Client: The target is a Gammaproteobacteria protein containing a type IV Mrr restriction endonuclease domain, possibly just one domain of it.

Target sequence: MVTYNSMWLAPPKSWDEFEDMCKSSFQLRWSNPNLNRHGRSGQKQDGVDVYGADSLGRFVGIQCKNTVSGISRATIDDELLKAEKFSPKITALYIATTAPRDVSIQNYVRTLNDARQLKGLFPVDVVFWDDVSFDLRKDPAVLRMYYPQMFEQLQPTREELLRKRDISNLSTLLNVIDFPSTIDHLQWDAKYIHSLIISEYDNILSTLSSPVFQLSDTDLENVTYDFATAWRDLIALFRIAPYNYLAPQNTFSFINPGDFCRNQEESDLYDEITHSMSNLQVKISNFCDFINNHYHEINLTETSAQARKYY

My 64-residue starting minibinder: SDDDDGLTDDEKIKKRINRILNPMLPILYAMSARLKRAGLEGSIPFKIVKALIDMIYSIAFALQ

Co-folded model of the target and the binder:
């Protein structure tokens, strides 16, 4: 997306609009909302289109020349002579132009000002379109008055809105999963399963079964339901297996600690649970990789810390 | 220094033993994870860590 700070601004076609733009531009440059246009459109002017106080409170005049192709030395001289007759006396003249920056004009102005300083006369400066447009960009509200179509391009797209909604909806799930702790507990064998694994699934199921939970990004939905399904499958096996609760350790032991499988049925179930735990670890890893690569807005360390407070 | 909450002497001893043993489990699990990441699953150090974890749970179960 191109920001309004980087977009080229087309100069106005209207002489009258350019004067309004220059007024706005210099009000922003000097932080002074009280610059005035001199006279009405079409009245004879004494070399000053806009006047008022600069940032130091000095009375200055601004002449606006809509000359996209360039500004001449003769024009500068002519406007300067007119501005010297302006009442009350100005302390500086600015000639704002729609013309592009020109080294020849810049050199001329410097030479002219050196001569004028020796005579005790006020300086002149030429302000090119790039400088006028730079100042207009300082306030989006002012820029909107002249370039409203630019701000339509800065509004969020449908895709950006749907992405924000997915992140918001997903946050309710992420707030009940402590990923580092879950991975640590899954890395041990099926002999000892920490109660966190069971409690987290209860909350995952509650979240996913809510009618308000929805993910628009199909790839995000797939990686999310991949680990949720793997977790469901583990819990289903756990619930039919002979686990015994050890309250001081908040942990479930397959059969008693120190004992192992008593028959082939228990051995096969233990192996199924071992495989299911490994599969869940893979699905969680895939989910975390997907988020870290595609959803930079989400910090899984922060969401896991929030979930940890819950358990 | 704990208040008497109606527990027998036997129950107080069991509670104290679990208080000593329970902090060891996170340490042992962290050691096993480091050994797995180093590719040492199945090594003698890994088997020792696993045996220590099994011993802690076995003691805890015997005390229940």
């Amino acid at each position: 997306m191109v920001t309004y700070n980087s977009m080229w601004l087309a100069p106005p076609k209207s002489w009258d609009e350019f004067e309004d733009m220059c007024k706005s531009s210099f009000q922003l440059r000097w932080s002074n909302p009280n610059l005035n246009r001199h006279g009405r459109s079409g009245q004879k002017q004494d070399g000053v289109d806009v006047y008022g106080a600069d940032s130091l409170g000095r009375f200055v005049g601004i002449q606006c020349k809509n000359t996209v192709s360039g500004i001449s030395r003769a024009t500068i001289d002519d406007e300067l002579l007119k501005a010297e007759k302006f009442s009350p006396k100005i302390t500086a003249l600015y000639i704002a132009t729609t013309a592009p920056r020109d080294v020849s004009i810049q050199n001329y102005v410097r030479t002219l000002n050196d001569a004028r300083q020796l005579k005790g006369l006020f300086p002149v400066d030429v302000v090119f379109w790039d400088d006028v447009s730079f100042d207009l960009r300082k306030d989006p509200a002012v820029l909107r008055m002249y370039y409203p179509q630019m701000f339509e391009q800065l509004q969020p797209t449908r895709e950006e809105l749907l992405r924000k909604r997915d992140i918001s909806n997903l946050s309710t799930l992420l707030n009940v999963i402590d990923f580092p702790s879950t991975i640590d507990h899954l890395q041990w064998d099926a002999k000892y399963i920490h109660s966190l694994i069971i409690s987290e699934y209860d909350n995952i199921l509650s979240t996913l079964s809510s009618p308000v939970f929805q993910l628009s990004d199909t790839d995000l939905e797939n990686v999310t339901y991949d680990f949720a399904t793997a977790w469901r499958d583990l819990i289903a096996l756990f619930r039919i297996a002979p686990y015994n609760y050890l309250a001081p350790q908040n942990t479930f032991s397959f059969i008693n600690p120190g004992d192992f499988c008593r028959n082939q049925e228990e051995s096969d179930l233990y192996d199924e649970i071992t495989h299911s735990m490994s599969n869940l670890q893979v699905k969680i890893s895939n989910f975390c990789d997907f988020i870290n690569n595609h959803y930079h807005e989400i910090n899984l360390t922060e969401t896991s810390a929030q979930a940890r407070k819950y358990y | 220094s704990d208040d008497d909450d109606g527990l027998t002497d036997d129950e107080k001893i069991k509670k104290r033993i679990n208080r000593i043993l329970n902090p060891m489990l996170p340490i042992l699990y962290a050691m096993s994870a480091r050994l797995k990441r180093a590719g040492l699953e199945g090594s003698i150090p890994f088997k020792i860590v696993k045996a220590l974890i099994d011993m802690i749970y076995s003691i805890a179960f015997a005390l229940q």

Where does it sit?

Consultant: Its first helix runs past the target's Q187, W188, P248 and Q249. The second meets W188, D189 and a largely nonpolar patch around Y192, L246, T251 and P257. Every structure and binding effect here comes from computation, with no measurement behind it.

Client: If we introduce P26K into the binder, should we expect an improvement?

Consultant: Yes, an improvement is expected. Neither residue makes a lasting target contact, and binder Q64 loses its packing against target L246, so contacts don't explain the gain. Removing a proline may steady the first helix. This mutant becomes the running best.

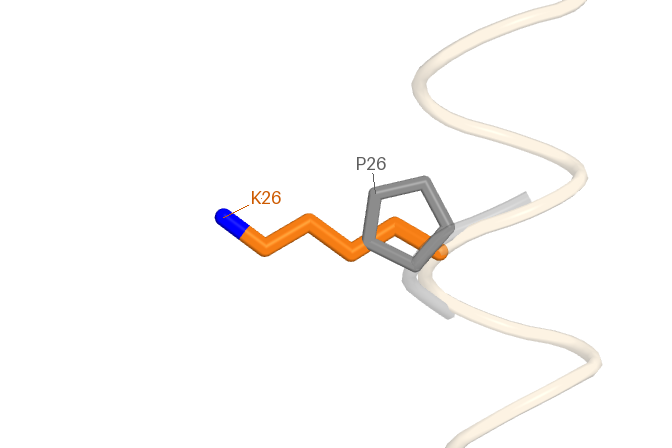
P26K, with no target residue near enough to draw; close-ups show old side chains gray, new ones orange and target residues blue. Each close-up shows one of several predicted models, with close polar atoms joined by dashes; the text goes by what most predictions agree on, which may be fewer bonds.

Client: Compared with the running best, does the K36H version bind better?

Consultant: No, predicted binding declines sharply. Binder K36, on the first helix, hydrogen-bonds to the backbone of target Q187, whereas the mutant has no reliable placement. Histidine may be too short and stiff to replace lysine. K36 stays.

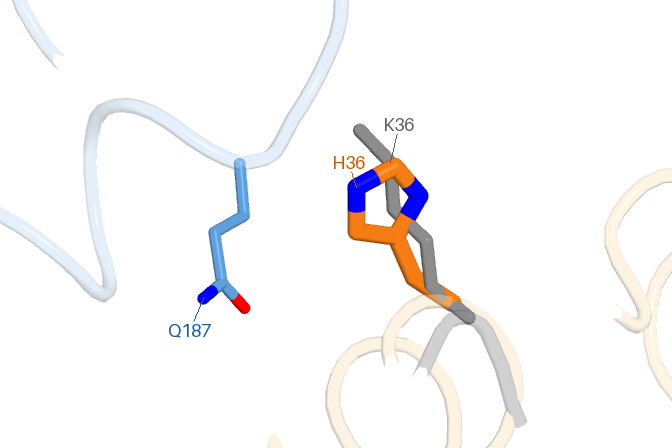
K36H near target Q187, overlaid on the earlier design's pose.

Client: What happens when the binder carries A33L+F61W?

Consultant: Predicted binding improves. On the first helix, A33 only grazes target Q187, while leucine packs against D184 and Q187. On the second, tryptophan keeps phenylalanine's contacts with target L246, N256 and P257 and adds N244. Binder Q64 gains a hydrogen bond to target A247's backbone, though Y57 leaves target L246. Both larger side chains plausibly bury more surface, but their shares can't be separated. Both join the running best.

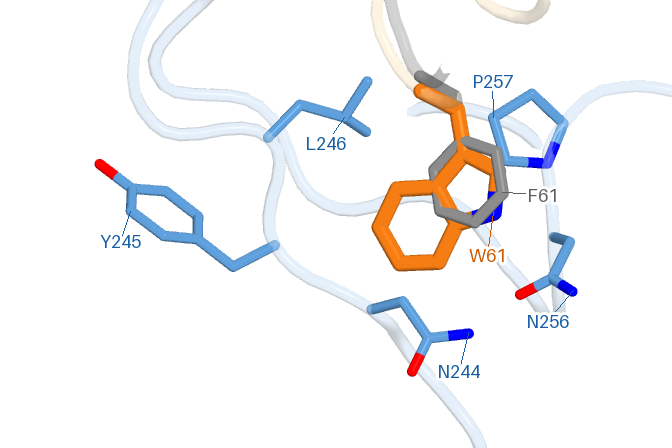
F61W beside target N244, Y245, L246, N256 and P257.

Client: Does Y29L+K50L give better affinity than the running best?

Consultant: No, computed affinity is poorer. Leucine at binder position 29 still rests on target W188, but leucine at 50, on the second helix, gives up lysine's W188 packing and salt bridge to target D189. A new hydrogen bond from binder S58 to target P257's backbone doesn't compensate. I suspect the lost charge, though either substitution could contribute. Neither is kept.

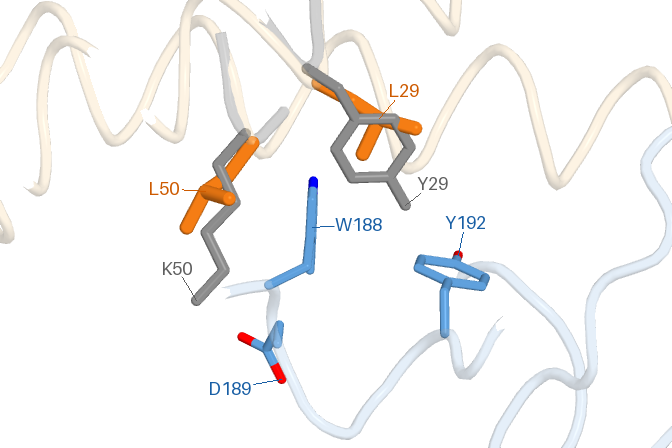
Y29L+K50L with target W188, D189 and Y192.

Client: Y57I: good idea or bad idea for binding?

Consultant: Bad idea, by prediction; binding drops steeply. Binder Y57 extends from the second helix to target Y192, Q249, T251 and P257. With isoleucine, the complex can't be modelled with confidence. A short side chain branching near the backbone may fit this patch poorly. Y57 stays.

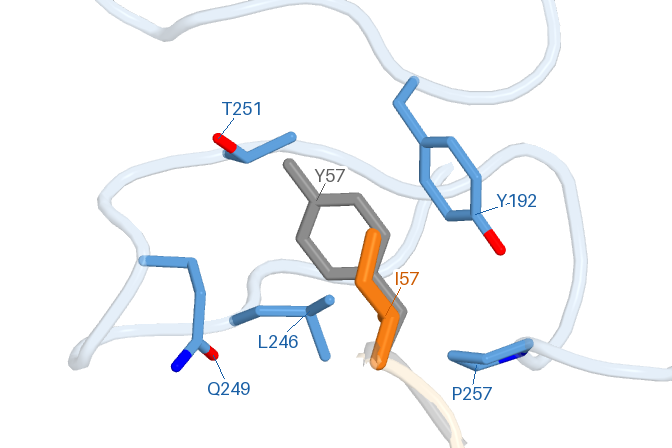
Y57I amid target Y192, L246, Q249, T251 and P257.

Client: How does L21K+R37Q affect the favourability of binding?

Consultant: It goes far down in the prediction, with no dependable binding arrangement. Both positions are on the first helix. L21 only brushes target Q249, but R37 forms a salt bridge with target D184 and hydrogen-bonds to Q187. Glutamine can't supply that charge, although lysine at 21 may also do harm. Both are dropped.

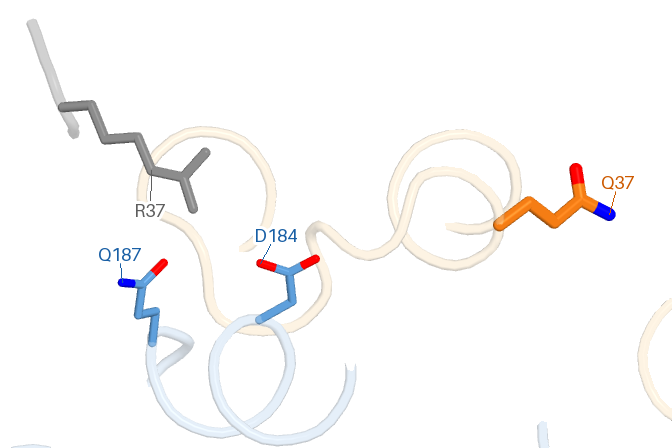
R37Q near target D184 and Q187, overlaid on the earlier design's pose.

Client: Should we expect Y29H+Y57M to improve the binder?

Consultant: Yes, a gain is expected. Histidine keeps the packing on target W188. Methionine retains target Y192, T251 and P257, exchanging Q249 for L246. Binder S58 gains a hydrogen bond to target P257's backbone, while Q64 loses its bond to A247. Unbranched, flexible methionine may fit where isoleucine can't, but neither substitution can take sole credit. This is the new running best.

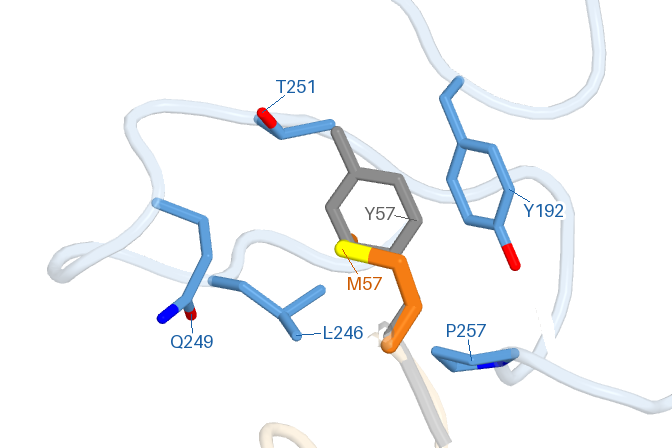
Y57M amid target Y192, L246, Q249, T251 and P257.

Client: Against the running best, is binding better with N18V+D54S?

Consultant: No, modelled binding is much worse. On the first helix, valine still touches target P248 but lacks asparagine's hydrogen bond to Q249. On the second, serine hardly reaches target Y192, which D54 hydrogen-bonds to. Binder Q64 regains its bond to target A247, but the polar losses likely outweigh it. Neither substitution stays.

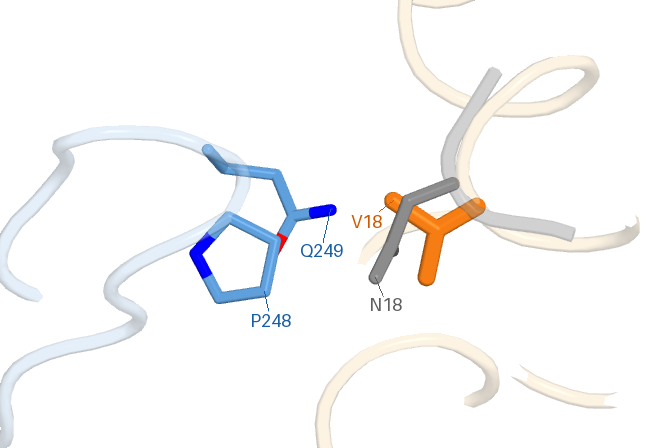
N18V beside target P248 and Q249.

Client: What happens to binding with K50R?

Consultant: It is predicted to stay level. Arginine preserves the salt bridge to target D189, suggesting either long, positive side chain serves. The running best keeps K50.

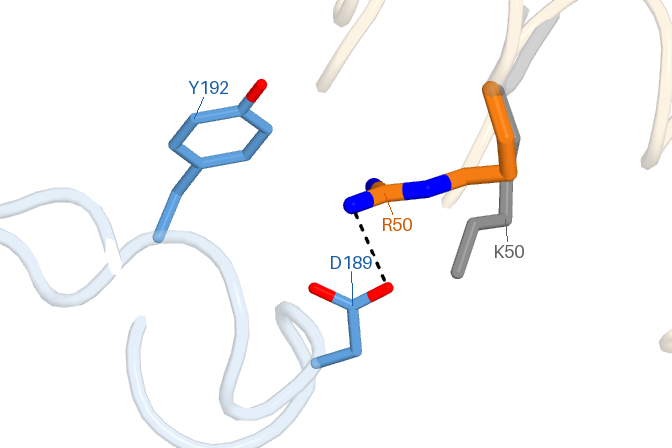
K50R with target D189 and Y192.

Client: Does N22Q give better affinity?

Consultant: No, predicted affinity is poorer. Binder N22, on the first helix, hydrogen-bonds to target Q249 and P248's backbone. Glutamine keeps only the backbone bond, probably because its extra length misplaces the amide. N22 stays.

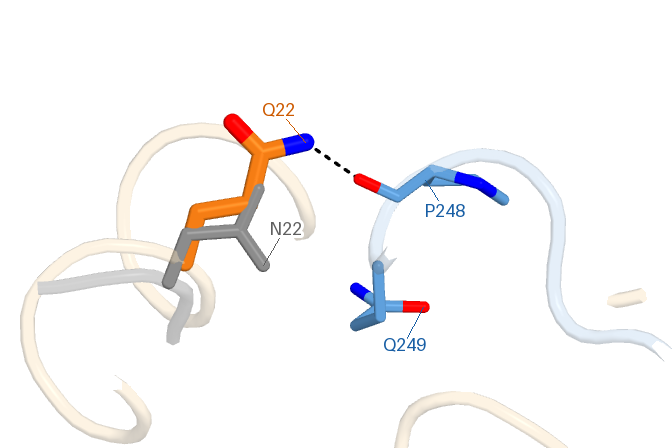
N22Q beside target P248 and Q249.

Client: Is R37S+A60T good or bad for binding?

Consultant: Bad; computed binding drops heavily. Serine loses arginine's links to target D184 and Q187. On the second helix, A60 skims target L246 and Q249, whereas threonine presses on P248. Binder L25 and Q64 gain contacts, but N18 loses its bond to target Q249, N22 its bond to P248, and I53 its packing on Y192. Either substitution might shift the binder, and neither is kept.

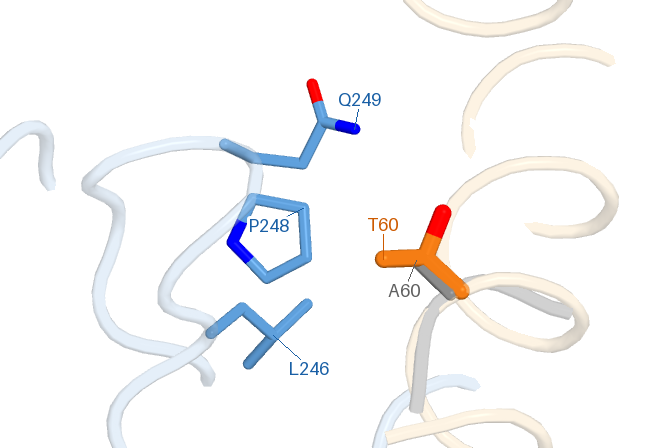
A60T near target L246, P248 and Q249.

Client: How is the favourability of binding affected by A62M?

Consultant: It is essentially unaffected in the model. Neither side chain at this second-helix position steadily touches the target, so the extra bulk presumably adds little. A62 stays.

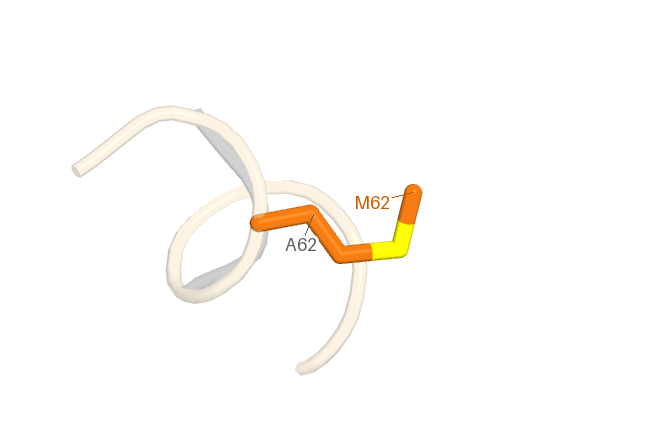
A62M, with no target residue near enough to draw.

Client: If we introduce D54A+Q64E, should the binder improve?

Consultant: No, expect a large decline, with no trustworthy model of the complex. Alanine can't make D54's hydrogen bond to target Y192, and glutamate puts a charge on the binder's tail, where Q64 lies against nonpolar target L246. Both mutants lacking D54 fare badly, though each carries another substitution. The running best stands.

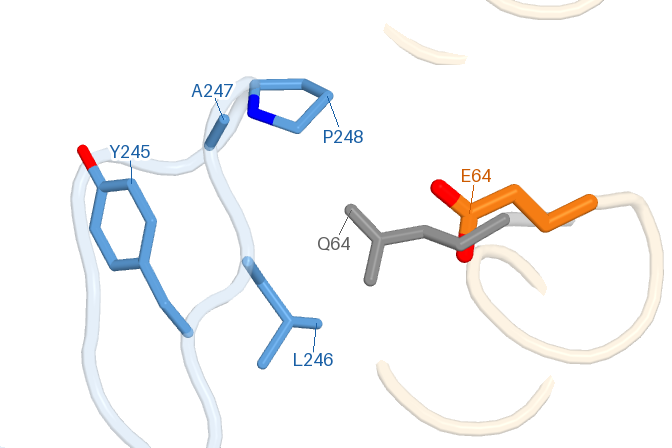
Q64E near target Y245, L246, A247 and P248, overlaid on the earlier design's pose.

Client: Does the L33D+R37S version bind better than the running best?

Consultant: No, predicted binding is far weaker. Aspartate at 33 still touches target Q187, but brings a negative charge close to D184, where leucine packs. Serine forfeits the D184 salt bridge and scarcely reaches Q187. Repulsion likely compounds the lost attraction. Both are discarded.

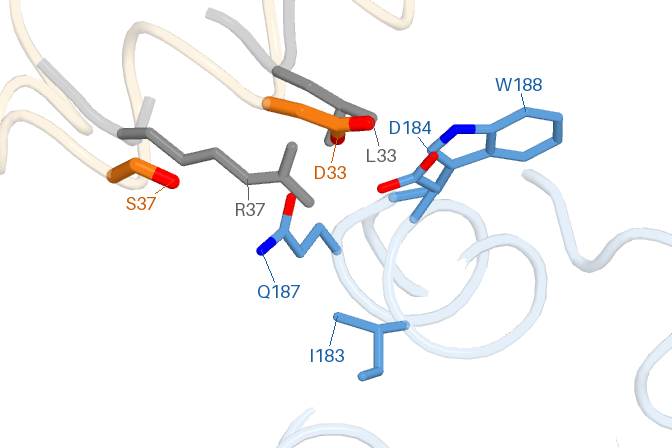
L33D+R37S with target I183, D184, Q187 and W188.

Client: What happens when the binder carries N22Q+R37L?

Consultant: Modelled binding deteriorates greatly. Glutamine again misses target Q249, and leucine loses arginine's contacts. Binder L33 leaves target D184 and K36 loses its bond to Q187, although L25 and Q64 gain contacts. N22Q alone costs less, which implicates R37L in the further drop. Neither is kept.

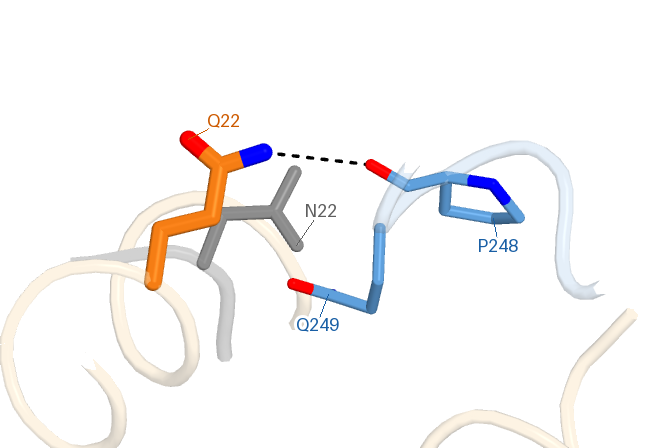
N22Q, from the paired mutant, beside target P248 and Q249.

Client: Which design is best overall?

Consultant: The one carrying P26K+Y29H+A33L+Y57M+F61W. It has a confidently modelled interface and is predicted to bind far better than the start.

Final sequence: SDDDDGLTDDEKIKKRINRILNPMLKILHAMSLRLKRAGLEGSIPFKIVKALIDMIMSIAWALQ

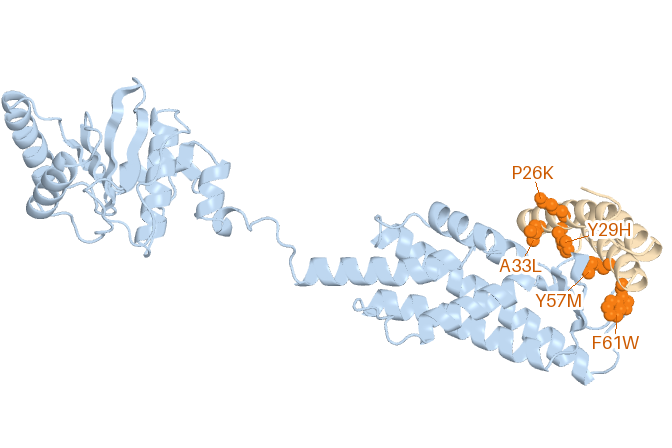
The final complex, target pale blue and binder pale orange, with side chains that differ from the start as orange spheres.

Client: What does this target want from a binder?

Consultant: The predictions favor positive side chains facing its aspartates: arginine at binder position 37 for D184, and lysine or arginine at 50 for D189. They favor hydrogen bonds from binder K36 to target Q187's backbone, N22 to P248 and Q249, and probably N18 to Q249 and D54 to Y192.

For packing, the favored binder combination is H29 on target W188, L33 against D184 and Q187, and M57 and W61 across the L246 and P257 patch, though these arrive in pairs. Away from the interface, lysine is preferred to proline at 26.

The predictions argue against histidine at 36, isoleucine at 57 and glutamine at 22. On evidence from paired substitutions, also avoid removing the charge at 37, 50 or 54, or placing a negative charge beside target D184.